Scientist: What surface of the target does this binder cover?

Colleague: A largely helical face of HPr, a phosphocarrier protein from an unclassified Spirochaetota bacterium, along with neighboring loops. All the structures and outcomes we discuss are computed, and none comes from a binding measurement.

Scientist: Here is the target sequence: MSRSGFAIIKSDRGIHARPSSEIAREALKYKSNITITYKGKSANAKDVLQLIILELFKDEKVEIIASGPDENEAFEVIKSILEKDFKFD

And here is the starting minibinder, our first reference: NLSFFQIEDILDKRGDGRGRKKRLKKLFRKFLRFSDKDAGKLADIREKIKKGGKKERKRLEREEKKLKKEFDKVAKDMQKLQEEASRAVQ

Modelled complex:
Amino acid sequence: MSRSGFAIIKSDRGIHARPSSEIAREALKYKSNITITYKGKSANAKDVLQLIILELFKDEKVEIIASGPDENEAFEVIKSILEKDFKFD
Amino acid sequence: NLSFFQIEDILDKRGDGRGRKKRLKKLFRKFLRFSDKDAGKLADIREKIKKGGKKERKRLEREEKKLKKEFDKVAKDMQKLQEEASRAVQ
């Protein structure tokens, strides 16, 4: 069984290098597999490069699937980072 | 296959040659800066498309596609580098 749900991207510049790095570093703390999917393309949340390549923009709705012994905690943390309003200069 | 942060952690623990580790980190940092700058350009273009007229919208959409295509080429090269580095530490 797994935990799944959605996140809506809030950051004006989307999920690029800085948000993707934060997601990947945090995801690596969990044993669960965490997949982020948008329009048929998927990324391993532990791989910053895969996240950047998804090219997620503001207001896009993505699916998060976490599977493993800590799936609920992993899901909630990754969702919160994806919905964070990152400030850029 | 291992991601960049996993490869970095392995190289730190093994004490692999400082030149190889330093070079990999430098290339990846450069890519991350490129990604940040590209995201800024795309955000600006998307904002102008929302407010622009029909002619300017088509020009800006072409510029957006060009930026995405150029980014995809660089990202593909970085994926290949990550795959090669992953094999080298396994």
């Amino acid at each position: 069984m797994s935990r799944s749900g959605f996140a809506i991207i809030k950051s004006d510049r989307g999920i690029h290098a800085r948000p993707s790095s934060e997601i990947a570093r945090e995801a690596l703390k969990y044993k669960s597999n965490i997949t982020i999917t948008y329009k048929g393309k998927s990324a391993n949340a532990k791989d910053v490069l895969q996240l950047i390549i998804l090219e997620l923009f503001k207001d896009e709705k993505v699916e998060i699937i976490a599977s493993g012994p800590d799936e609920n905690e992993a899901f909630e943390v990754i969702k919160s980072i994806l919905e964070k309003d990152f400030k850029f200069d | 296959n291992l991601s960049f942060f996993q490869i970095e952690d392995i190289l730190d623990k093994r004490g692999d040659g400082r030149g190889r580790k330093k070079r990999l980190k430098k290339l990846f940092r450069k890519f991350l800066r490129f990604s940040d700058k590209d995201a800024g350009k795309l955000a600006d273009i998307r904002e102008k498309i929302k407010k622009g007229g029909k002619k300017e919208r088509k020009r800006l959409e072409r510029e957006e596609k060009k930026l995405k295509k150029e980014f995809d080429k660089v990202a593909k090269d970085m994926q290949k580098l990550q795959e090669e580095a992953s094999r080298a530490v396994q």

The first variant has leucine in place of Phe5, threonine in place of Ser35 and arginine in place of Gln82. On the target, Phe5 lies against Ser21, Ala24, Arg25, Leu28 and Val48, Ser35 hydrogen-bonds to the Ala17 backbone, and Gln82 to Asp47. What happens?

Colleague: It is predicted to bind far more weakly. Leucine misses Ser21, threonine trades the backbone bond for contact with Ile52, and arginine hardly reaches Asp47. Any of these losses could matter.

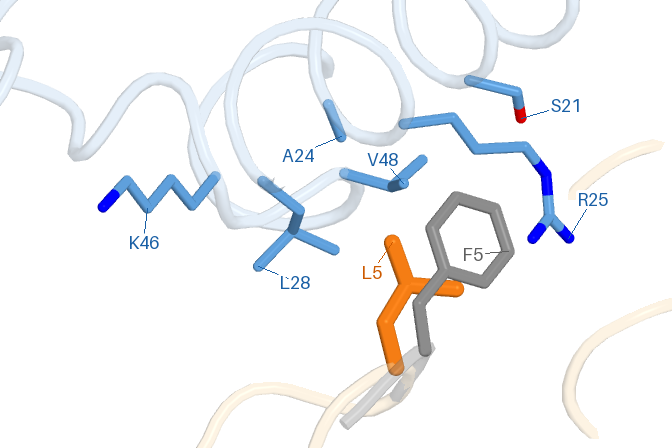
Leucine in place of Phe5 near the target's Ser21, Arg25 and Val48, with the old side chain gray, the new one orange and target residues blue. The close-ups each come from a single predicted structure, whose polar contacts are dashed; the text goes by what most predictions agree on, which may be fewer bonds.

Scientist: Next, in the second helix, methionine in place of Leu32, which touches the target's Ala17, and alanine in place of Gly40, which grazes its Arg13?

Colleague: The pair is computed to be favorable and becomes the reference. Methionine extends to the target's Val48 and Ile52, alanine rests on Arg13, and the binder's Asp36 gains a hydrogen bond to the Ala17 backbone. Fuller packing probably helps, though neither substitution can be credited alone.

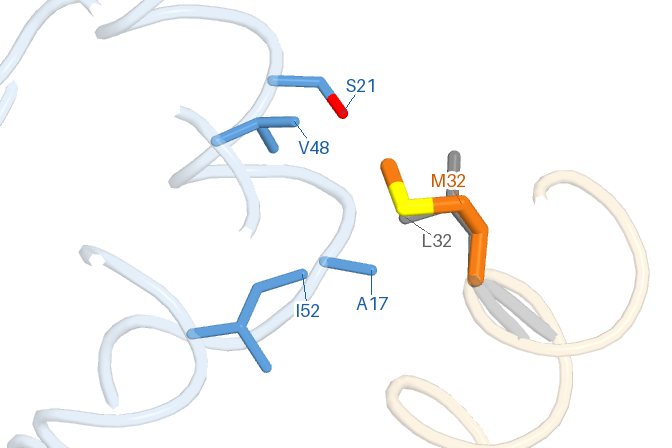
Methionine in place of Leu32, with the target's Ala17, Val48 and Ile52.

Scientist: What about lysine in place of both Ser3 and Phe28, with leucine in place of Gln79? Ser3 bonds to the target's Lys46 backbone, Phe28 touches its Val48, and Gln79 its Ile53.

Colleague: That is computed to be strongly unfavorable, and no reliable bound arrangement emerges. A charge beside nonpolar Val48 may be costly, but there are no trustworthy contacts to judge by.

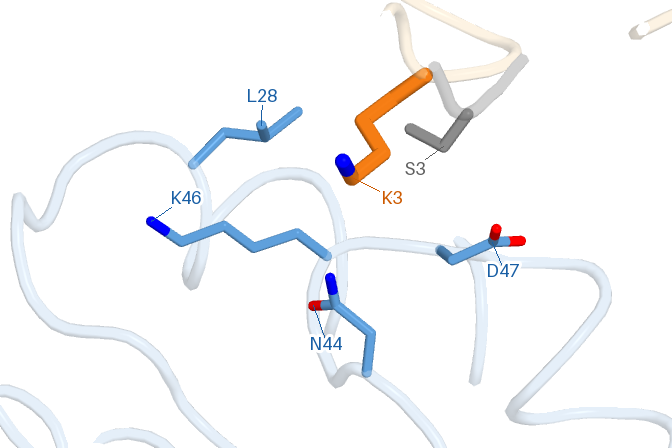
Lysine in place of Ser3, near the target's Lys46 and Asp47.

Scientist: And valine in place of Ala39, which sits against the target's His16?

Colleague: Weaker binding is predicted. Valine still meets His16, but the binder's Ser35 and Asp36 lose hydrogen bonds to the backbone of the target's Ala17 and Arg18, respectively. Branching close to the helix may disturb that fit.

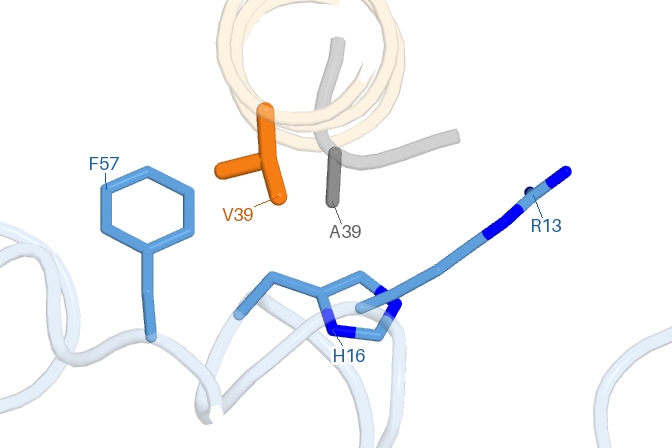
Valine in place of Ala39, with the target's Arg13, His16 and Phe57.

Scientist: Phe31 covers the target's Leu49 and Ile52. How does valine in place of Phe31 fare?

Colleague: It is computed to be unfavorable. Valine scarcely reaches Leu49 and leaves Ile52, as does the binder's Met32. The side chain seems too short to cover this hydrophobic patch.

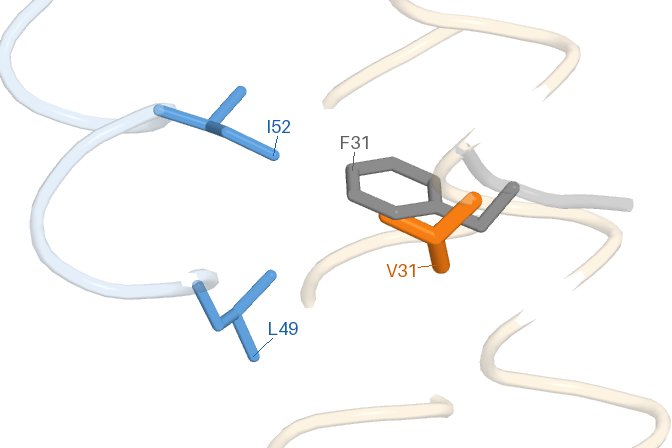
Valine in place of Phe31, beside the target's Leu49 and Ile52.

Scientist: Then methionine in place of Leu42, which leans on the target's Phe57?

Colleague: This variant is predicted to bind more tightly and is the new reference. Methionine keeps the contact, while the binder's Lys68 leaves Phe57 for a salt bridge with the target's Glu55, and its Phe71 reaches Ile53. A flexible chain may let the neighboring helix settle better, despite some packing lost elsewhere.

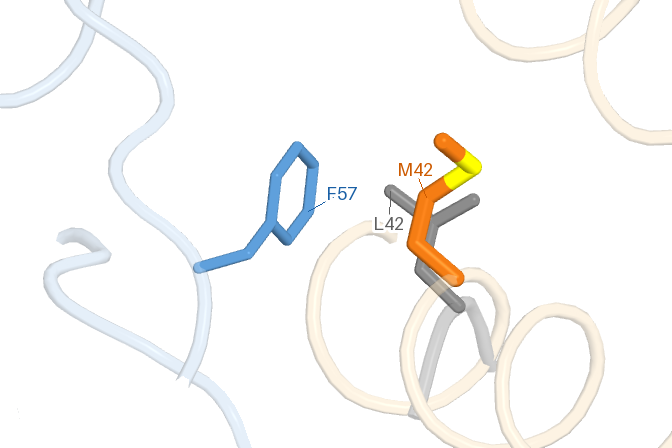
Methionine in place of Leu42, against the target's Phe57.

Scientist: What does serine in place of Ala43 do, where alanine touches the target's Arg13?

Colleague: Predicted binding is about the same, so the reference stays. Serine also touches Arg13, suggesting that either small side chain fits.

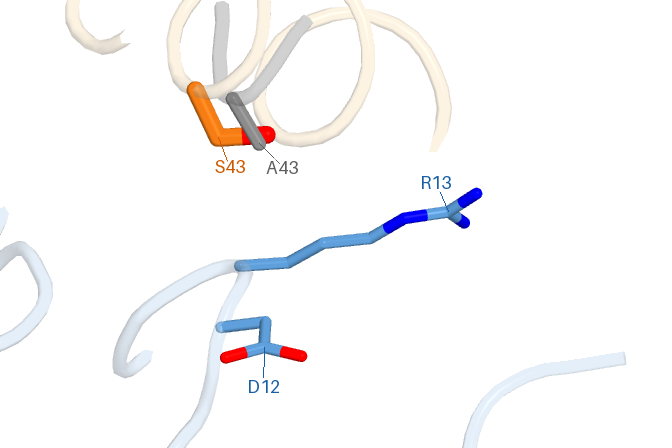
Serine in place of Ala43, near the target's Asp12 and Arg13.

Scientist: And alanine in place of Glu83, a third-helix residue with no lasting target contact?

Colleague: The substitution is computed to be neutral. Alanine finds no partner either, so the interface presumably has little use for this side chain.

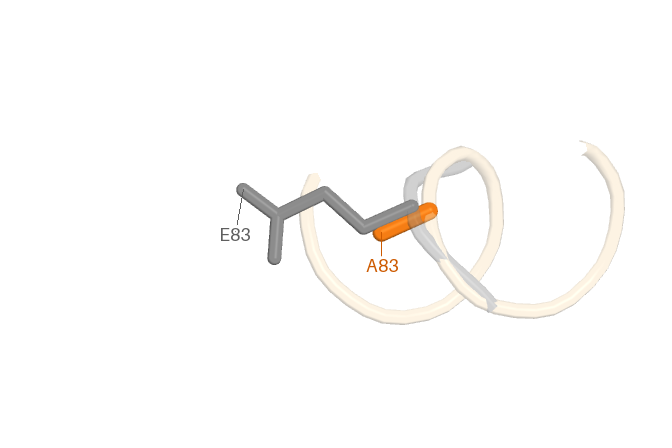
Alanine in place of Glu83, with no target residue close enough to draw.

Scientist: How about methionine in place of Phe28, which now rests on the target's Val48 and Leu49?

Colleague: Little change is predicted, and it is not adopted here. Methionine makes no persistent contact, but the binder's Phe4 now meets Val48, perhaps compensating.

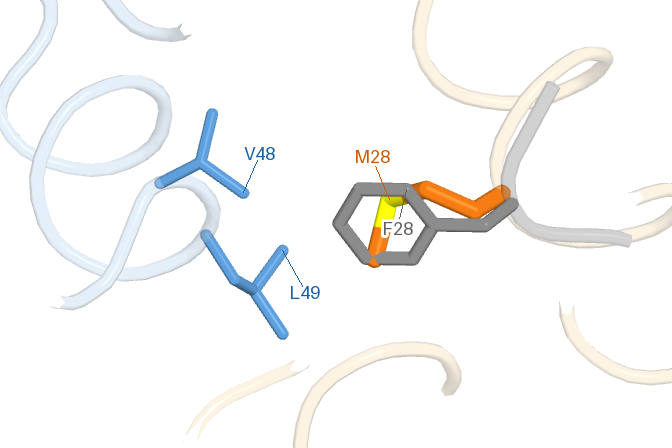
Methionine in place of Phe28, with the target's Val48 and Leu49.

Scientist: Take tyrosine in place of Phe4, leucine in place of Phe5 and glutamate in place of Ala43. Phe4 only brushes the target's Val48, Phe5 spans the patch around Ser21, and Ala43 touches Arg13.

Colleague: Together they are computed to be unfavorable. Tyrosine has no stable partner, and leucine again misses Ser21. Glutamate forms a salt bridge with Arg13 but approaches the target's Asp12, whose repulsion may offset it. The binder's Asp36 also loses its bond to Ala17.

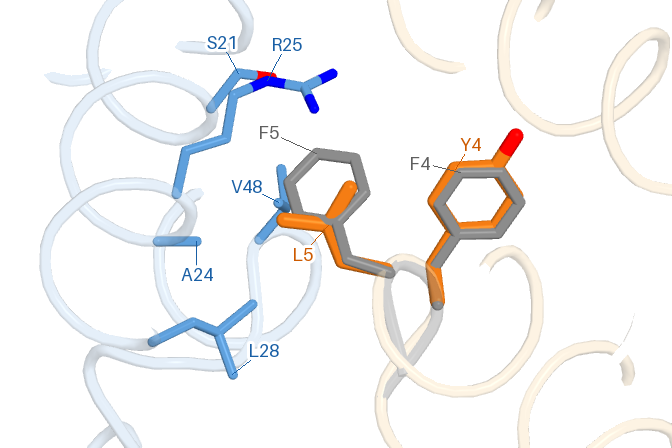
Tyrosine in place of Phe4 and leucine in place of Phe5, with the target's Ser21, Arg25 and Val48.

Scientist: Now methionine in place of Phe31, with asparagine in place of both Ala75 and Met78? The old residues cover the target's Leu49, Ile52 and Ile53 between them.

Colleague: Much weaker binding is predicted, with no dependable placement on the target. Removing a ring and adding polar amides plausibly spoils the match to that greasy surface, though the individual effects are unknown.

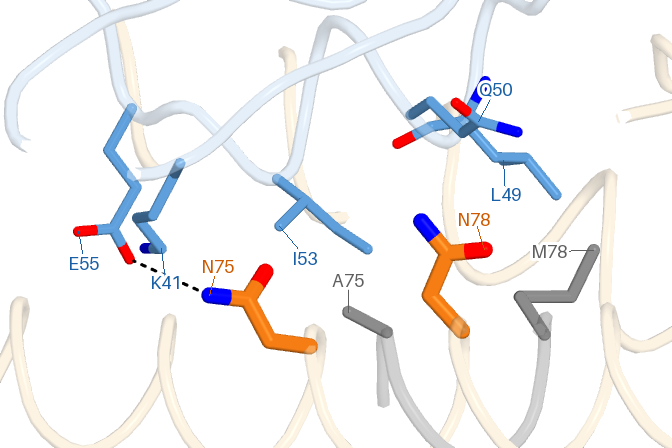
Asparagine in place of Ala75 and Met78, near the target's Leu49 and Ile53.

Scientist: Suppose we put glycine in place of Ser3, methionine in place of Phe28 and histidine in place of Asp38. On the target, Ser3 bonds to the Lys46 backbone, Phe28 touches Val48 and Leu49, and Asp38 lies near Glu55.

Colleague: The combination is computed to be favorable, and all of it carries forward as the reference. Glycine gives up the backbone bond, methionine touches Leu49, and histidine hydrogen-bonds to Glu55. Replacing repulsion between acids with a hydrogen bond is a likely explanation, since the methionine alone changes little, but histidine is never tested by itself.

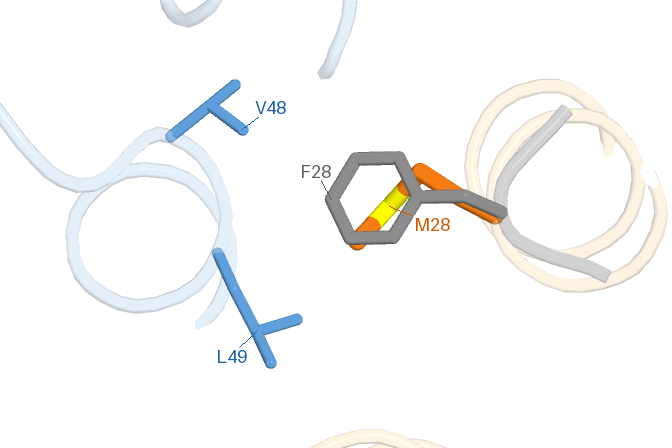
Methionine in place of Phe28, beside the target's Val48 and Leu49.

Scientist: What of glutamine in place of Met78, which contacts the target's Leu49?

Colleague: It is predicted to bind about as tightly, and methionine stays. Glutamine keeps the contact, probably because it has a similar reach.

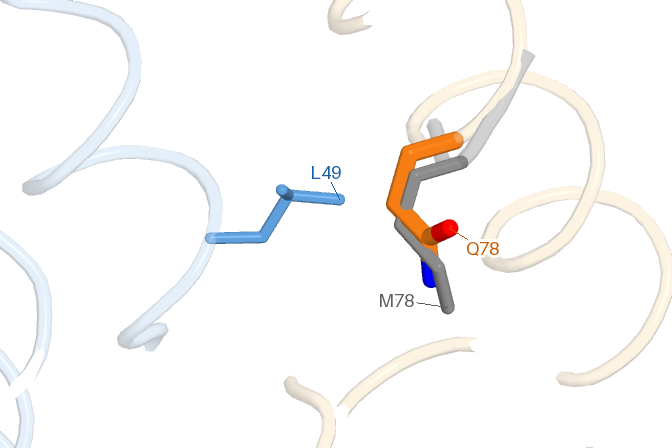
Glutamine in place of Met78, next to the target's Leu49.

Scientist: And methionine in place of Leu11, arginine in place of Lys22 and glutamate in place of Lys25? None of these binder residues holds a steady target contact.

Colleague: The computed effect is negligible. The new residues also stay off the target, which probably explains why even a charge reversal is tolerated.

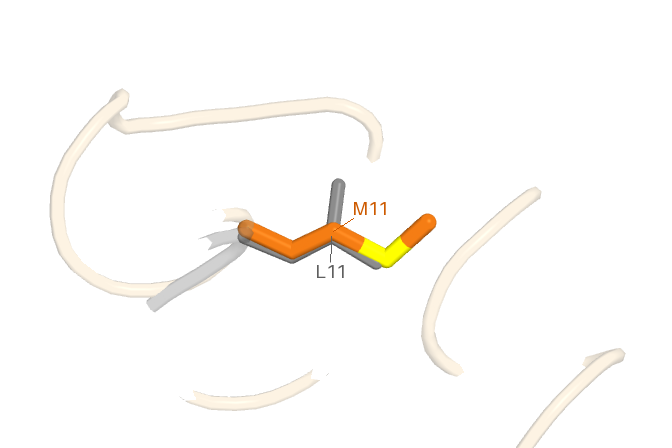
Methionine in place of Leu11, with no target residue within drawing range.

Scientist: What happens with arginine in place of Ala39, the residue against the target's His16?

Colleague: Predicted binding holds level, leaving the reference unchanged. Arginine touches His16 and Phe57 and bonds to the target backbone at Arg13 and Leu56. However, the binder's Asp36 loses its bond to His16, and its Ala40 and Ala43 leave Arg13, so gains and losses may cancel. Given valine's result, shape seems to matter more here than size.

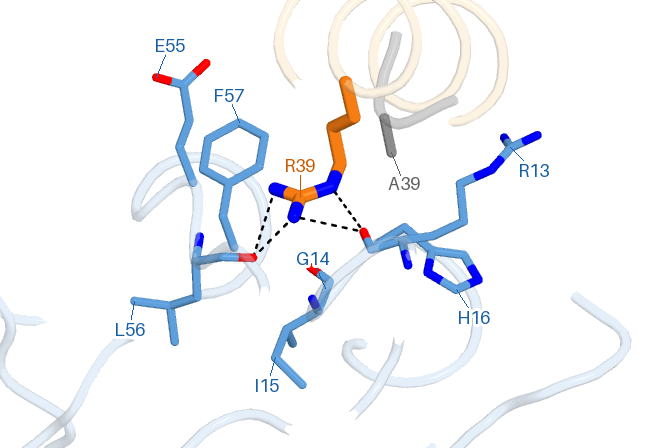
Arginine in place of Ala39, with the target's Arg13, His16, Leu56 and Phe57.

Scientist: Consider glutamate in place of Ser35, histidine in place of Met42 and glycine in place of Ala75. The old residues meet the target's Ala17 backbone, Phe57 and Ile53, respectively.

Colleague: This variant is predicted to bind more weakly. Glutamate keeps the backbone bond and adds contact with His16 and Ile52, but the binder's Asp36 loses its own bond to Ala17. Histidine stays on Phe57, while glycine nearly loses Ile53. A partly buried acid or a helix loosened by glycine could be responsible.

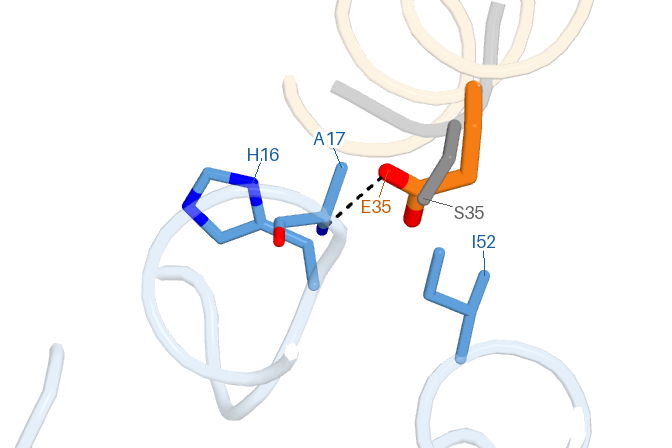
Glutamate in place of Ser35, with the target's His16, Ala17 and Ile52.

Scientist: How about isoleucine in place of Phe5, tryptophan in place of Phe31 and glutamine in place of Lys68? Phe5 covers the target's Ser21 patch, Phe31 its Leu49 and Ile52, and Lys68 pairs with its Glu55 while near its Lys41.

Colleague: The set is computed to be unfavorable. Isoleucine misses Ser21, and glutamine reduces the salt bridge to a hydrogen bond. Tryptophan keeps both partners, but its bulk may displace the binder's Met28 and Met32, which leave Leu49 and Val48. The binder's Lys50 also loses a salt bridge with the target's Asp59.

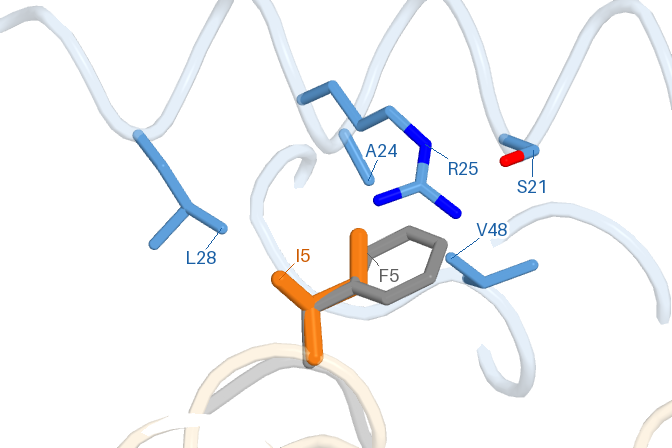
Isoleucine in place of Phe5, near the target's Ser21, Arg25 and Val48.

Scientist: And arginine in place of Phe31, glutamine in place of Met32 and tyrosine in place of Phe71? On the target, Phe31 touches Leu49 and Ile52, Met32 touches Ala17 and Val48, and Phe71 touches Ile52, Ile53 and Glu55.

Colleague: Binding is predicted to be far weaker. Arginine loses Ile52, glutamine loses Val48, and tyrosine loses Ile53, although it bonds to the Ile52 backbone. That bond apparently cannot repay the lost hydrophobic cover.

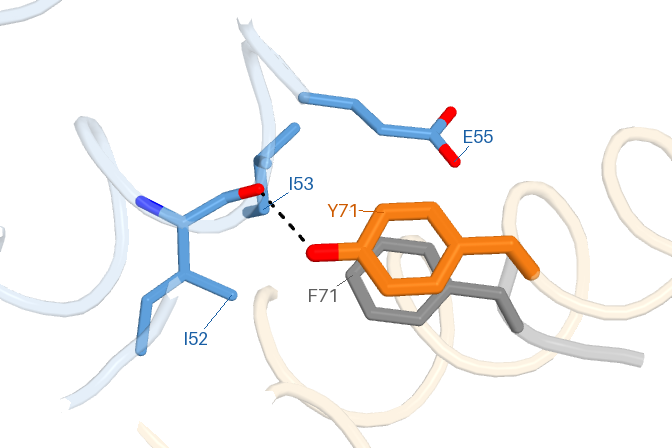
Tyrosine in place of Phe71, with the target's Ile52, Ile53 and Glu55.

Scientist: Which design is best overall?

Colleague: The one carrying Gly3, Met28, Met32, His38, Ala40 and Met42. It is predicted to bind far more tightly than the start, with a confidently modelled interface: NLGFFQIEDILDKRGDGRGRKKRLKKLMRKFMRFSDKHAAKMADIREKIKKGGKKERKRLEREEKKLKKEFDKVAKDMQKLQEEASRAVQ

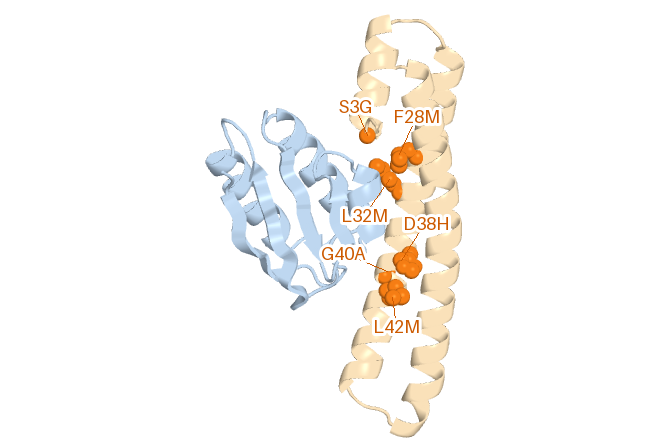
The whole final complex, with the target pale blue, the binder pale orange and side chains that differ from the start as orange spheres.

Scientist: So what does this target want from a binder?

Colleague: The predictions favor nonpolar cover over its Val48, Leu49, Ile52 and Ile53, supplied by the binder's Phe31, Met32, Phe71 and Ala75, with Phe5 spanning the Ser21 patch and Met42 on Phe57. Among the phenylalanines, the case is clearest for Phe31, since Phe5 and Phe71 change only in combinations.

They also favor the binder's Ser35 and Asp36 hydrogen-bonding around the target's His16 and Ala17, small residues at binder positions 40 and 43 beside Arg13, and hydrogen-bond donors or positive charge, as in His38 and Lys68, facing Glu55. Binder positions 28 and 78 allow some variation. The things to avoid are valine at 31 or 39 and, more tentatively, acids facing the target's acids and charged or short polar side chains over its hydrophobic patch.